The site on this archaeal ubiquitin-like domain-containing protein poses a mixed chemical problem. Its strands present greasy leucine and isoleucine side chains, while the adjoining loops offer prolines, small polar groups and a few charges. A binder must cover the nonpolar surface without leaving buried polar atoms unpaired.

Target: MGSEFNITVIVSSSSKEVTLAVTDSNSVNSIMETLVETLHLSQKYVLTDDSNRILSGSLTCSDCGFHEGSKLLLIPDPTGGFYS

Starting antibody Fv: VH: EVQLQESGPSLVKPSQTLSLTCSVTGDSISTGFWSWIRKFPGNKLEYMGYIHSDGSTKYHPSLKSRISITRDTSKNQHYLQLSSVTTEDTATYYCANELGAYWGEGTLVTVSA VL: DIVLTQSPATLSVTPGDSVSLSCRASQSVSTNLHWYQQKSHESPRLLIKYASIRNSGIPSRFSGSGSGTDFTLSINSVETEDFGMYFCQQFIKGRSTFGGGTKLEIK

Backbone model:
Amino acid sequence: MGSEFNITVIVSSSSKEVTLAVTDSNSVNSIMETLVETLHLSQKYVLTDDSNRILSGSLTCSDCGFHEGSKLLLIPDPTGGFYS
Amino acid sequence: EVQLQESGPSLVKPSQTLSLTCSVTGDSISTGFWSWIRKFPGNKLEYMGYIHSDGSTKYHPSLKSRISITRDTSKNQHYLQLSSVTTEDTATYYCANELGAYWGEGTLVTVSA
Amino acid sequence: DIVLTQSPATLSVTPGDSVSLSCRASQSVSTNLHWYQQKSHESPRLLIKYASIRNSGIPSRFSGSGSGTDFTLSINSVETEDFGMYFCQQFIKGRSTFGGGTKLEIK
Repeated sequence: MGSEFNITVIVSSSSKEVTLAVTDSNSVNSIMETLVETLHLSQKYVLTDDSNRILSGSLTCSDCGFHEGSKLLLIPDPTGGFYS
Repeated sequence: EVQLQESGPSLVKPSQTLSLTCSVTGDSISTGFWSWIRKFPGNKLEYMGYIHSDGSTKYHPSLKSRISITRDTSKNQHYLQLSSVTTEDTATYYCANELGAYWGEGTLVTVSA
Repeated sequence: DIVLTQSPATLSVTPGDSVSLSCRASQSVSTNLHWYQQKSHESPRLLIKYASIRNSGIPSRFSGSGSGTDFTLSINSVETEDFGMYFCQQFIKGRSTFGGGTKLEIK
């Protein structure tokens, strides 16, 4: 039960921003699950940071150094793939 | 700060194998994917292929029979090998990180008898 | 392969002019279109990613627009440091191609 803070996810396909409340212990996978459901994604996407690094799903928000107001980019997986 | 640097011979004879090294500092090649791109005389860019952090590769179809991209994670380096070169392989060769945010300085390789 | 056609091939302008560079794809790439600048004897520099998103550290005078097959890079009030080559790139499902480039030169 860490303190919640907001992050902003920019959706590459629309340039729309999605704000999520997260904690330090939330994983990138849990963030991706929320985005897949909220945005009805049918192909595989990955999350990238401001340095254009693809973030591993097992990393936590703390591992990624996210803080209040962090901006992320949601992109279609450049190598290909899709959700089941 | 991420830095990439290409190294290898600048002159290669026809029919030989071109071998280049990309040395990466400031990031680990154990994540993401890592690319090779070349620029021909006349400013034409060709994406040659990548190696993914899981070891899998994907290559430009025209190069598939001649190209190999490999890595050594302990040295934080990845490598390009292009076999059976001709003068048409003369180009400046770049390595880049997965989304092209960082490129090496490029190395000119001339294929000449 | 997806062919990217850039026009014009050369654009001659005076510093302070505003310009638009075109990139057209042979089939839809959605927003998977990226713009690079390359000056003489330098490596390509990523300007715009995913059609409209400026890369970190890129001046706000650069902007991108478009989706599908038609894309534009706009430079508002060209500065002397902006002269050079501009390339578009698509990257979808492990395959990538570049456009032939537009040379931005001083008039």

None of these binders has been made or assayed; all structures and outcomes are computed. Numbering runs sequentially along each chain, not by an antibody scheme. Binder residues are marked VH or VL, and unmarked residues belong to the target. Each candidate is built on, and compared with, the best so far, called the working design.

## Candidate 1

Modelling VH E98->Y with VL K49->Y suggests far poorer binding. VH E98, in CDR-H3, hydrogen-bonds to the I54 backbone, and framework residue VL K49 to N52. With both tyrosines, no reliable pose emerges. Rigid rings may fit badly where flexible polar chains reach.

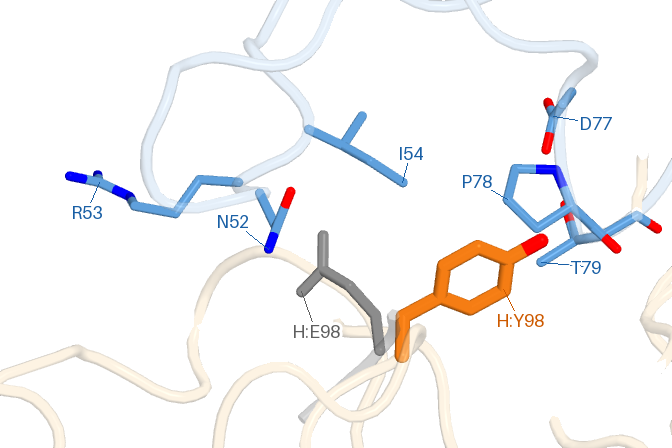
VH E98->Y, overlaid on the earlier pose near N52, R53 and I54, with the old side chain gray, the new orange and the target blue. Only one of the repeated predictions is pictured each time, with dashes for its possible hydrogen bonds; the description keeps to bonds found in a majority of the models.

## Candidate 2

The predicted consequence of VH A101->S with VL I53->D is greatly weakened binding. VH A101 rests against N52, and VL I53, in CDR-L2, against L73. The variant has no dependable placement, plausibly because a carboxylate beside leucine sheds water without compensation.

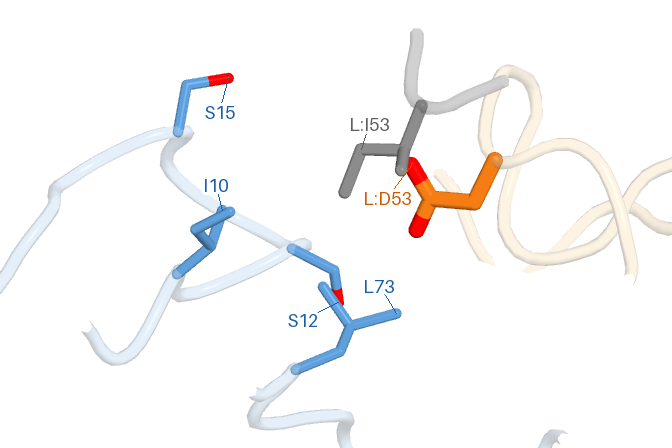
VL I53->D near I10, S12 and L73.

## Candidate 3

The VL N32->V, VL F91->D variant shows sharply reduced binding in the model. VL N32 only grazes P76, but VL F91, in CDR-L3, lies against P78. The pose becomes uncertain. Aromatic faces suit proline rings, so the aspartate is the likelier culprit.

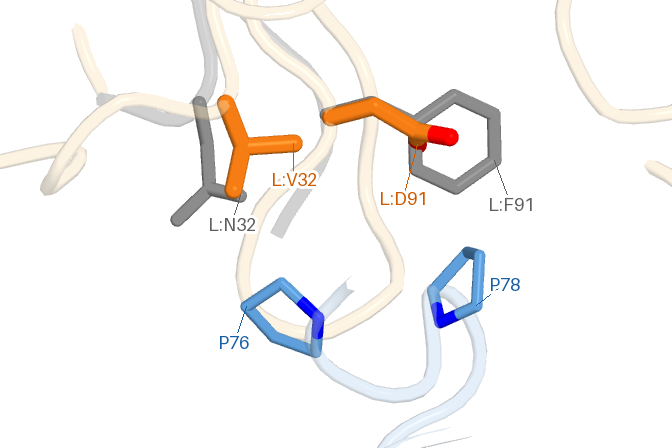
VL N32->V and VL F91->D, overlaid on the earlier pose near P76 and P78.

## Candidate 4

Carrying VH L99->F and VL N32->P, the binder is predicted to roughly match the working design. VH L99 touches N52 and I75, whereas neither new residue holds a steady contact. VL T31 loses its bond to the S12 backbone, but gains elsewhere, including a bond from VH Y102 to the S51 backbone, may compensate. The starting design stays.

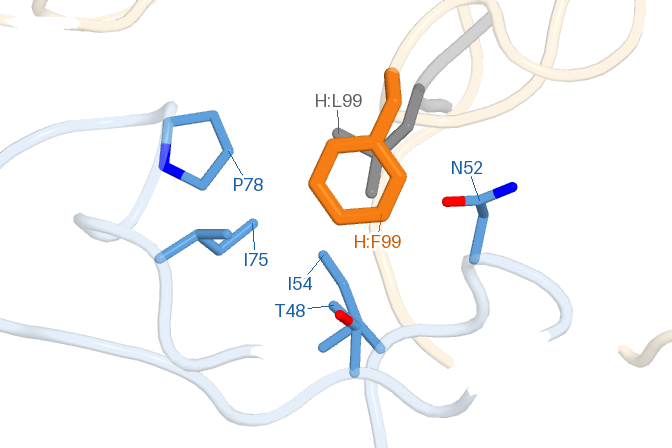
VH L99->F near N52, I75 and P78.

## Candidate 5

For VH F33->L with VL F91->L, the predicted outcome is a loss of affinity. VH F33, in CDR-H1, spans I54, P78 and T79; its replacement reaches only P78, and VL L91 slips off that proline. Removing both rings together may leave this loop too thinly covered.

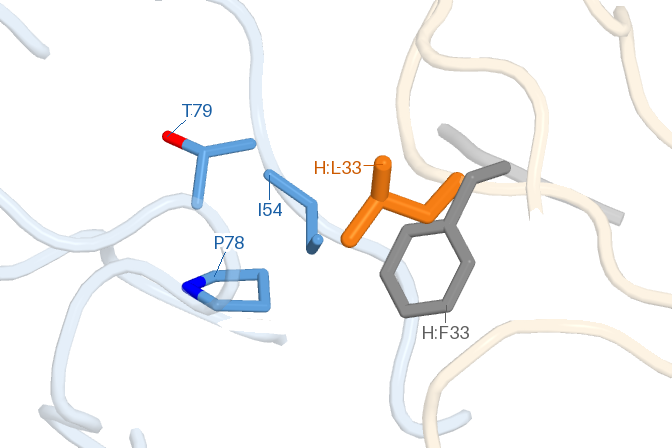
VH F33->L near I54, P78 and T79.

## Candidate 6

With VH F33->Y and VH Y50->T, the result is a much looser binder by prediction. Both original rings, the second in CDR-H2, touch T79, and the variant finds no credible pose. The added hydroxyl, the lost ring or both could be responsible.

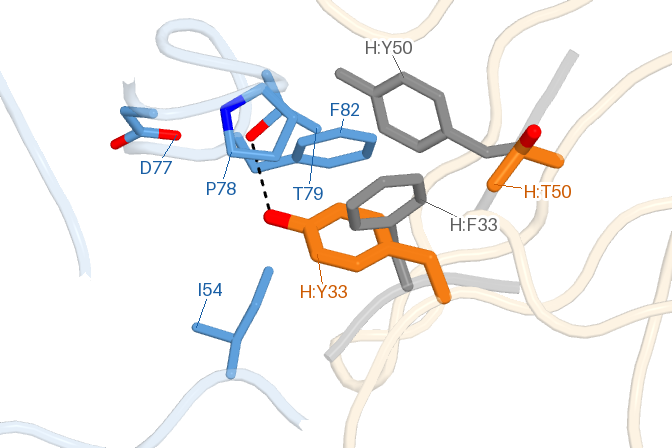
VH F33->Y and VH Y50->T near I54, P78 and T79.

## Candidate 7

Modelling VH L99->F with VL N55->L suggests far poorer binding, and the pose is unresolved. Since candidate 4 tolerates the same phenylalanine, suspicion falls on VL position 55 in CDR-L2, where leucine cannot replace the asparagine's hydrogen bond to N52.

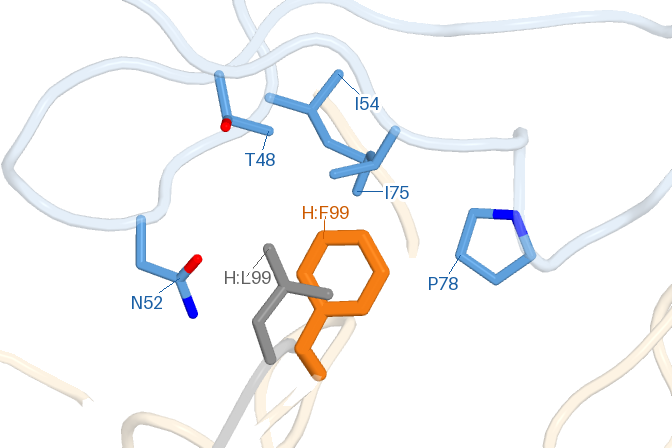
VH L99->F near N52, I54 and I75.

## Candidate 8

The computed consequence of VL N32->M with VL Y50->L is severely weakened binding. VL Y50, in CDR-L2, covers S12, L73 and I75, and the variant cannot be placed reliably. Leucine probably lacks the breadth for this patch, although the methionine may contribute.

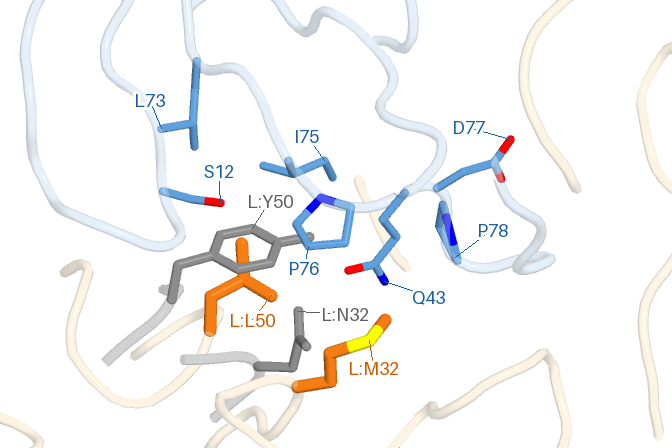
VL Y50->L and VL N32->M near S12, L73, I75 and P76.

## Candidate 9

The VL V29->I, VL I92->T variant shows essentially unchanged predicted binding and is not kept. VL position 29 has no steady contact either way, and VL position 92 gives up only a glancing touch on P78. Both appear peripheral.

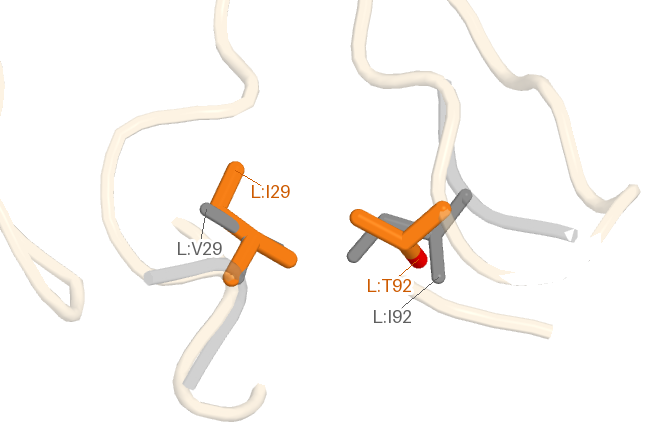
VL I92->T and VL V29->I, with no target residue close enough to draw.

## Candidate 10

Carrying VH E98->Q and VL K93->D, the binder forms a stronger predicted interaction and becomes the working design. VH Q98 still leans on I54 but drops the backbone hydrogen bond. VL D93, in CDR-L3, keeps the main-chain bond to P78 and loses contact with G80. These contacts do not explain the gain; removing a partly buried charge beside I54 is one possibility.

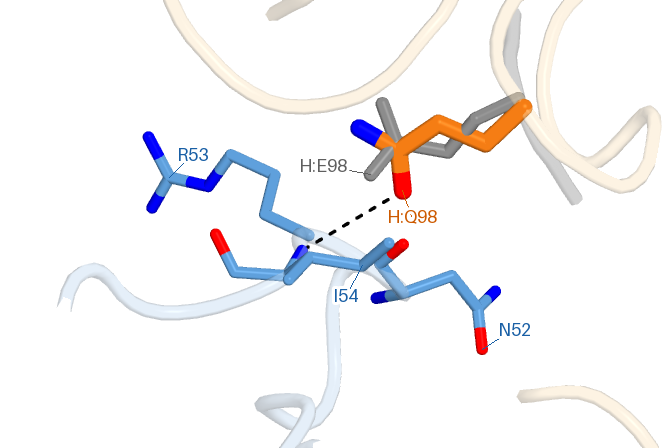
VH E98->Q near N52, R53 and I54.

## Candidate 11

For VH H52->K with VL D93->N, the predicted outcome is no real change in affinity, and neither is adopted. The CDR-H2 lysine retains the histidine's contact with T79 and adds a hydrogen bond. VL N93 still bonds to P78, as expected of a link made through the main chain.

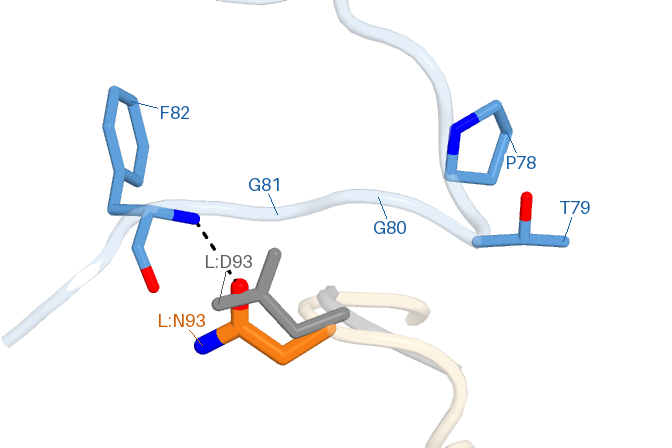
VL D93->N near P78, T79 and G80.

## Candidate 12

With VL N55->D and VL I92->Q, the result is a tighter binder in the model, and both are carried forward. VL D55 preserves the hydrogen bond to N52, VL Q92 still only brushes P78, and the VH G26 backbone gains a bond to R53. A carboxylate may accept the N52 amide's hydrogen more strongly, though neither substitution is tested alone.

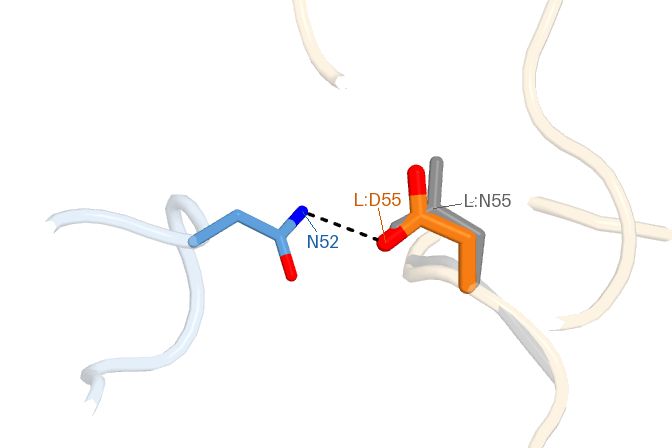
VL N55->D beside N52.

## Candidate 13

Modelling VH Y50->S with VH Y102->F suggests poorer binding. The serine abandons T79 and merely skims F82, while VH position 102 stays marginal to S51. Contacts from VH L99 to P78 and VL I53 to L73 also vanish. Together with candidate 6, this points to a need for bulk at VH position 50.

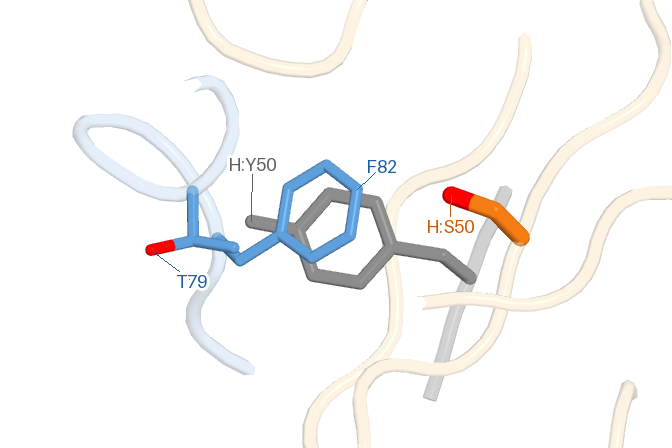
VH Y50->S near T79 and F82.

## Candidate 14

The predicted consequence of VH F33->L with VL G94->S is weakened binding. The leucine again reaches only P78, and VL S94 loses the glycine's main-chain bond to it. VH Y50 and VH Q98 disengage from T79 and I54. Glycine may permit a CDR-L3 backbone shape that serine resists.

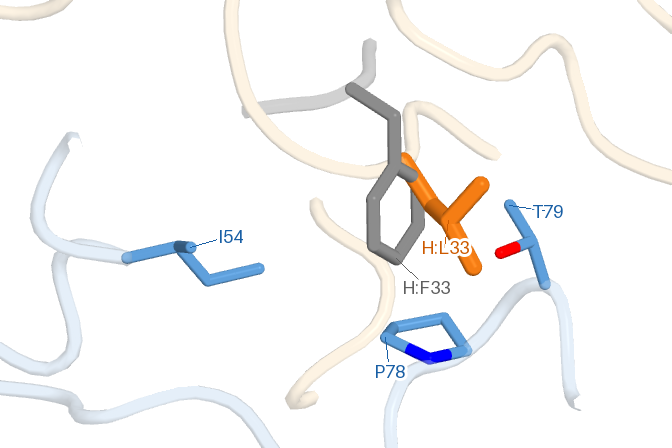
VH F33->L near I54, P78 and T79.

## Candidate 15

The VH F33->L, VL I53->F variant shows improved predicted binding and becomes the working design. VL F53 keeps the isoleucine's contacts with S12 and L73 and extends to I10, plausibly burying more nonpolar strand surface. VH L33 loses I54 but holds both P78 and T79. The leucine is thus acceptable here, so its earlier setbacks may owe much to the accompanying substitutions.

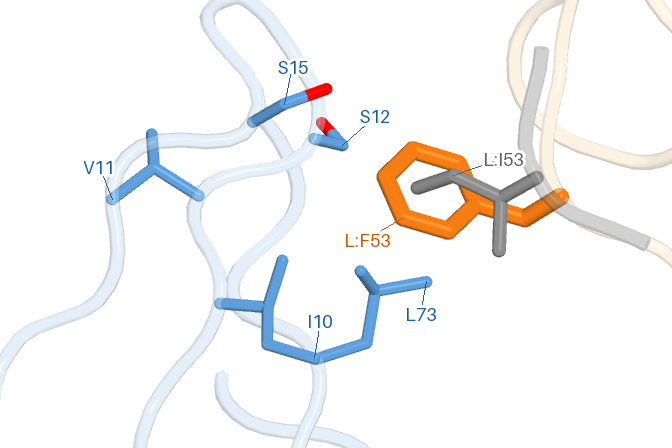
VL I53->F near I10, S12 and L73.

## Candidate 16

Carrying VH L99->P and VL G94->K, the binder forms a far weaker computed interaction. The proline keeps N52 but loses I75. VL K94 bonds to the T79 backbone, yet both main-chain bonds to P78, from VL positions 93 and 94, disappear. The new bond seems a poor exchange, and proline may also distort CDR-H3.

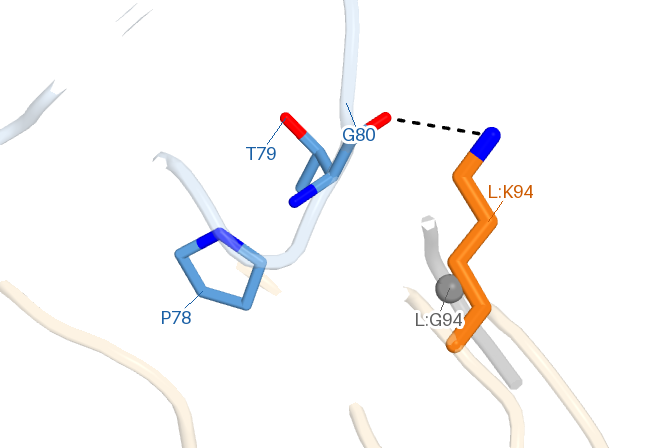
VL G94->K near P78, T79 and G80.

## Candidate 17

For VL T31->Y with VL F91->R, the predicted outcome is a large loss of affinity. The CDR-L1 tyrosine still touches S13 but forfeits the threonine's bond to the S12 backbone. VL R91 leaves P78, and both main-chain bonds to that proline go too, hinting that the phenylalanine helps seat CDR-L3.

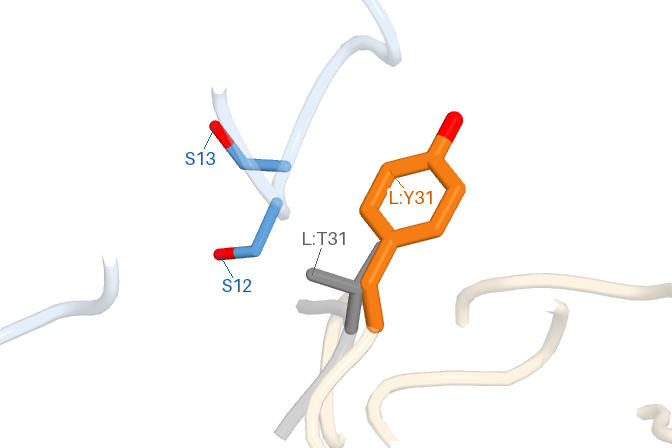
VL T31->Y near S12 and S13.

## Candidate 18

With VL D55->Q and VL Q92->I, the result is a looser binder by prediction, and neither is kept. The longer VL Q55 only grazes D50, S51 and N52, losing the hydrogen bond, and a new bond from the VH L99 backbone to N52 does not appear to compensate. VL position 92 stays marginal, so the glutamine at VL position 55 is the likelier cause.

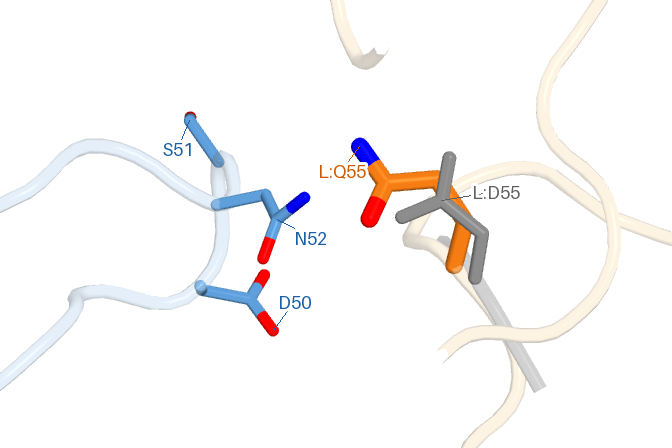
VL D55->Q near D50, S51 and N52.

## What the target asks of a binder

The best design is candidate 15, which has a confidently modelled interface and is predicted to bind far better than the start. It carries VH F33->L and E98->Q, and VL I53->F, N55->D, I92->Q and K93->D.

Final design: VH: EVQLQESGPSLVKPSQTLSLTCSVTGDSISTGLWSWIRKFPGNKLEYMGYIHSDGSTKYHPSLKSRISITRDTSKNQHYLQLSSVTTEDTATYYCANQLGAYWGEGTLVTVSA VL: DIVLTQSPATLSVTPGDSVSLSCRASQSVSTNLHWYQQKSHESPRLLIKYASFRDSGIPSRFSGSGSGTDFTLSINSVETEDFGMYFCQQFQDGRSTFGGGTKLEIK

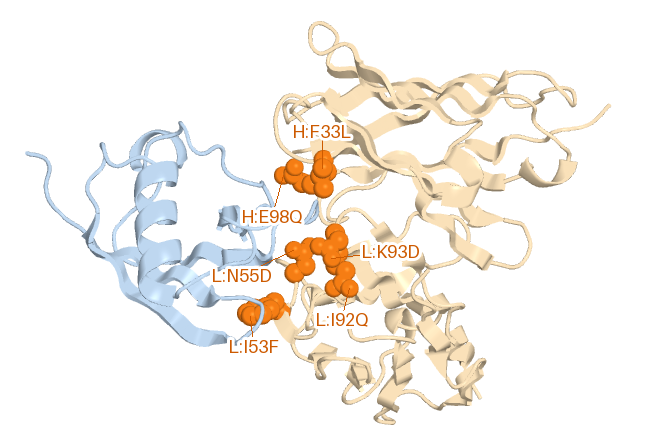
The final complex, with the target pale blue, the binder pale orange and side chains that differ from the start as orange spheres.

On the strands, the predictions favor broad aromatic cover: VL Y50 over S12 and I75, and VL F53 over I10, S12 and L73, with VH L99 also meeting I75. At the edge, VL T31 bonds to the S12 backbone.

Around N52, they favor a short hydrogen-bonding side chain at VL position 55, with aspartate in the best design, alongside VL K49 and the small VH A101. Nearby, VH Q98 rests on I54 and VH D27 forms a salt bridge with R53.

At P78 and T79, they favor the rings of VL F91 and VH Y50, leucine or phenylalanine at VH position 33, and main-chain bonds from VL positions 93 and 94. The first of these two positions accepts several side chains, while the second appears to need glycine.

Because substitutions come in pairs, individual blame remains an inference. Still, the predictions argue against placing charge against L73 or P78, shrinking either chain's Y50, and putting a nonpolar or longer side chain at VL position 55.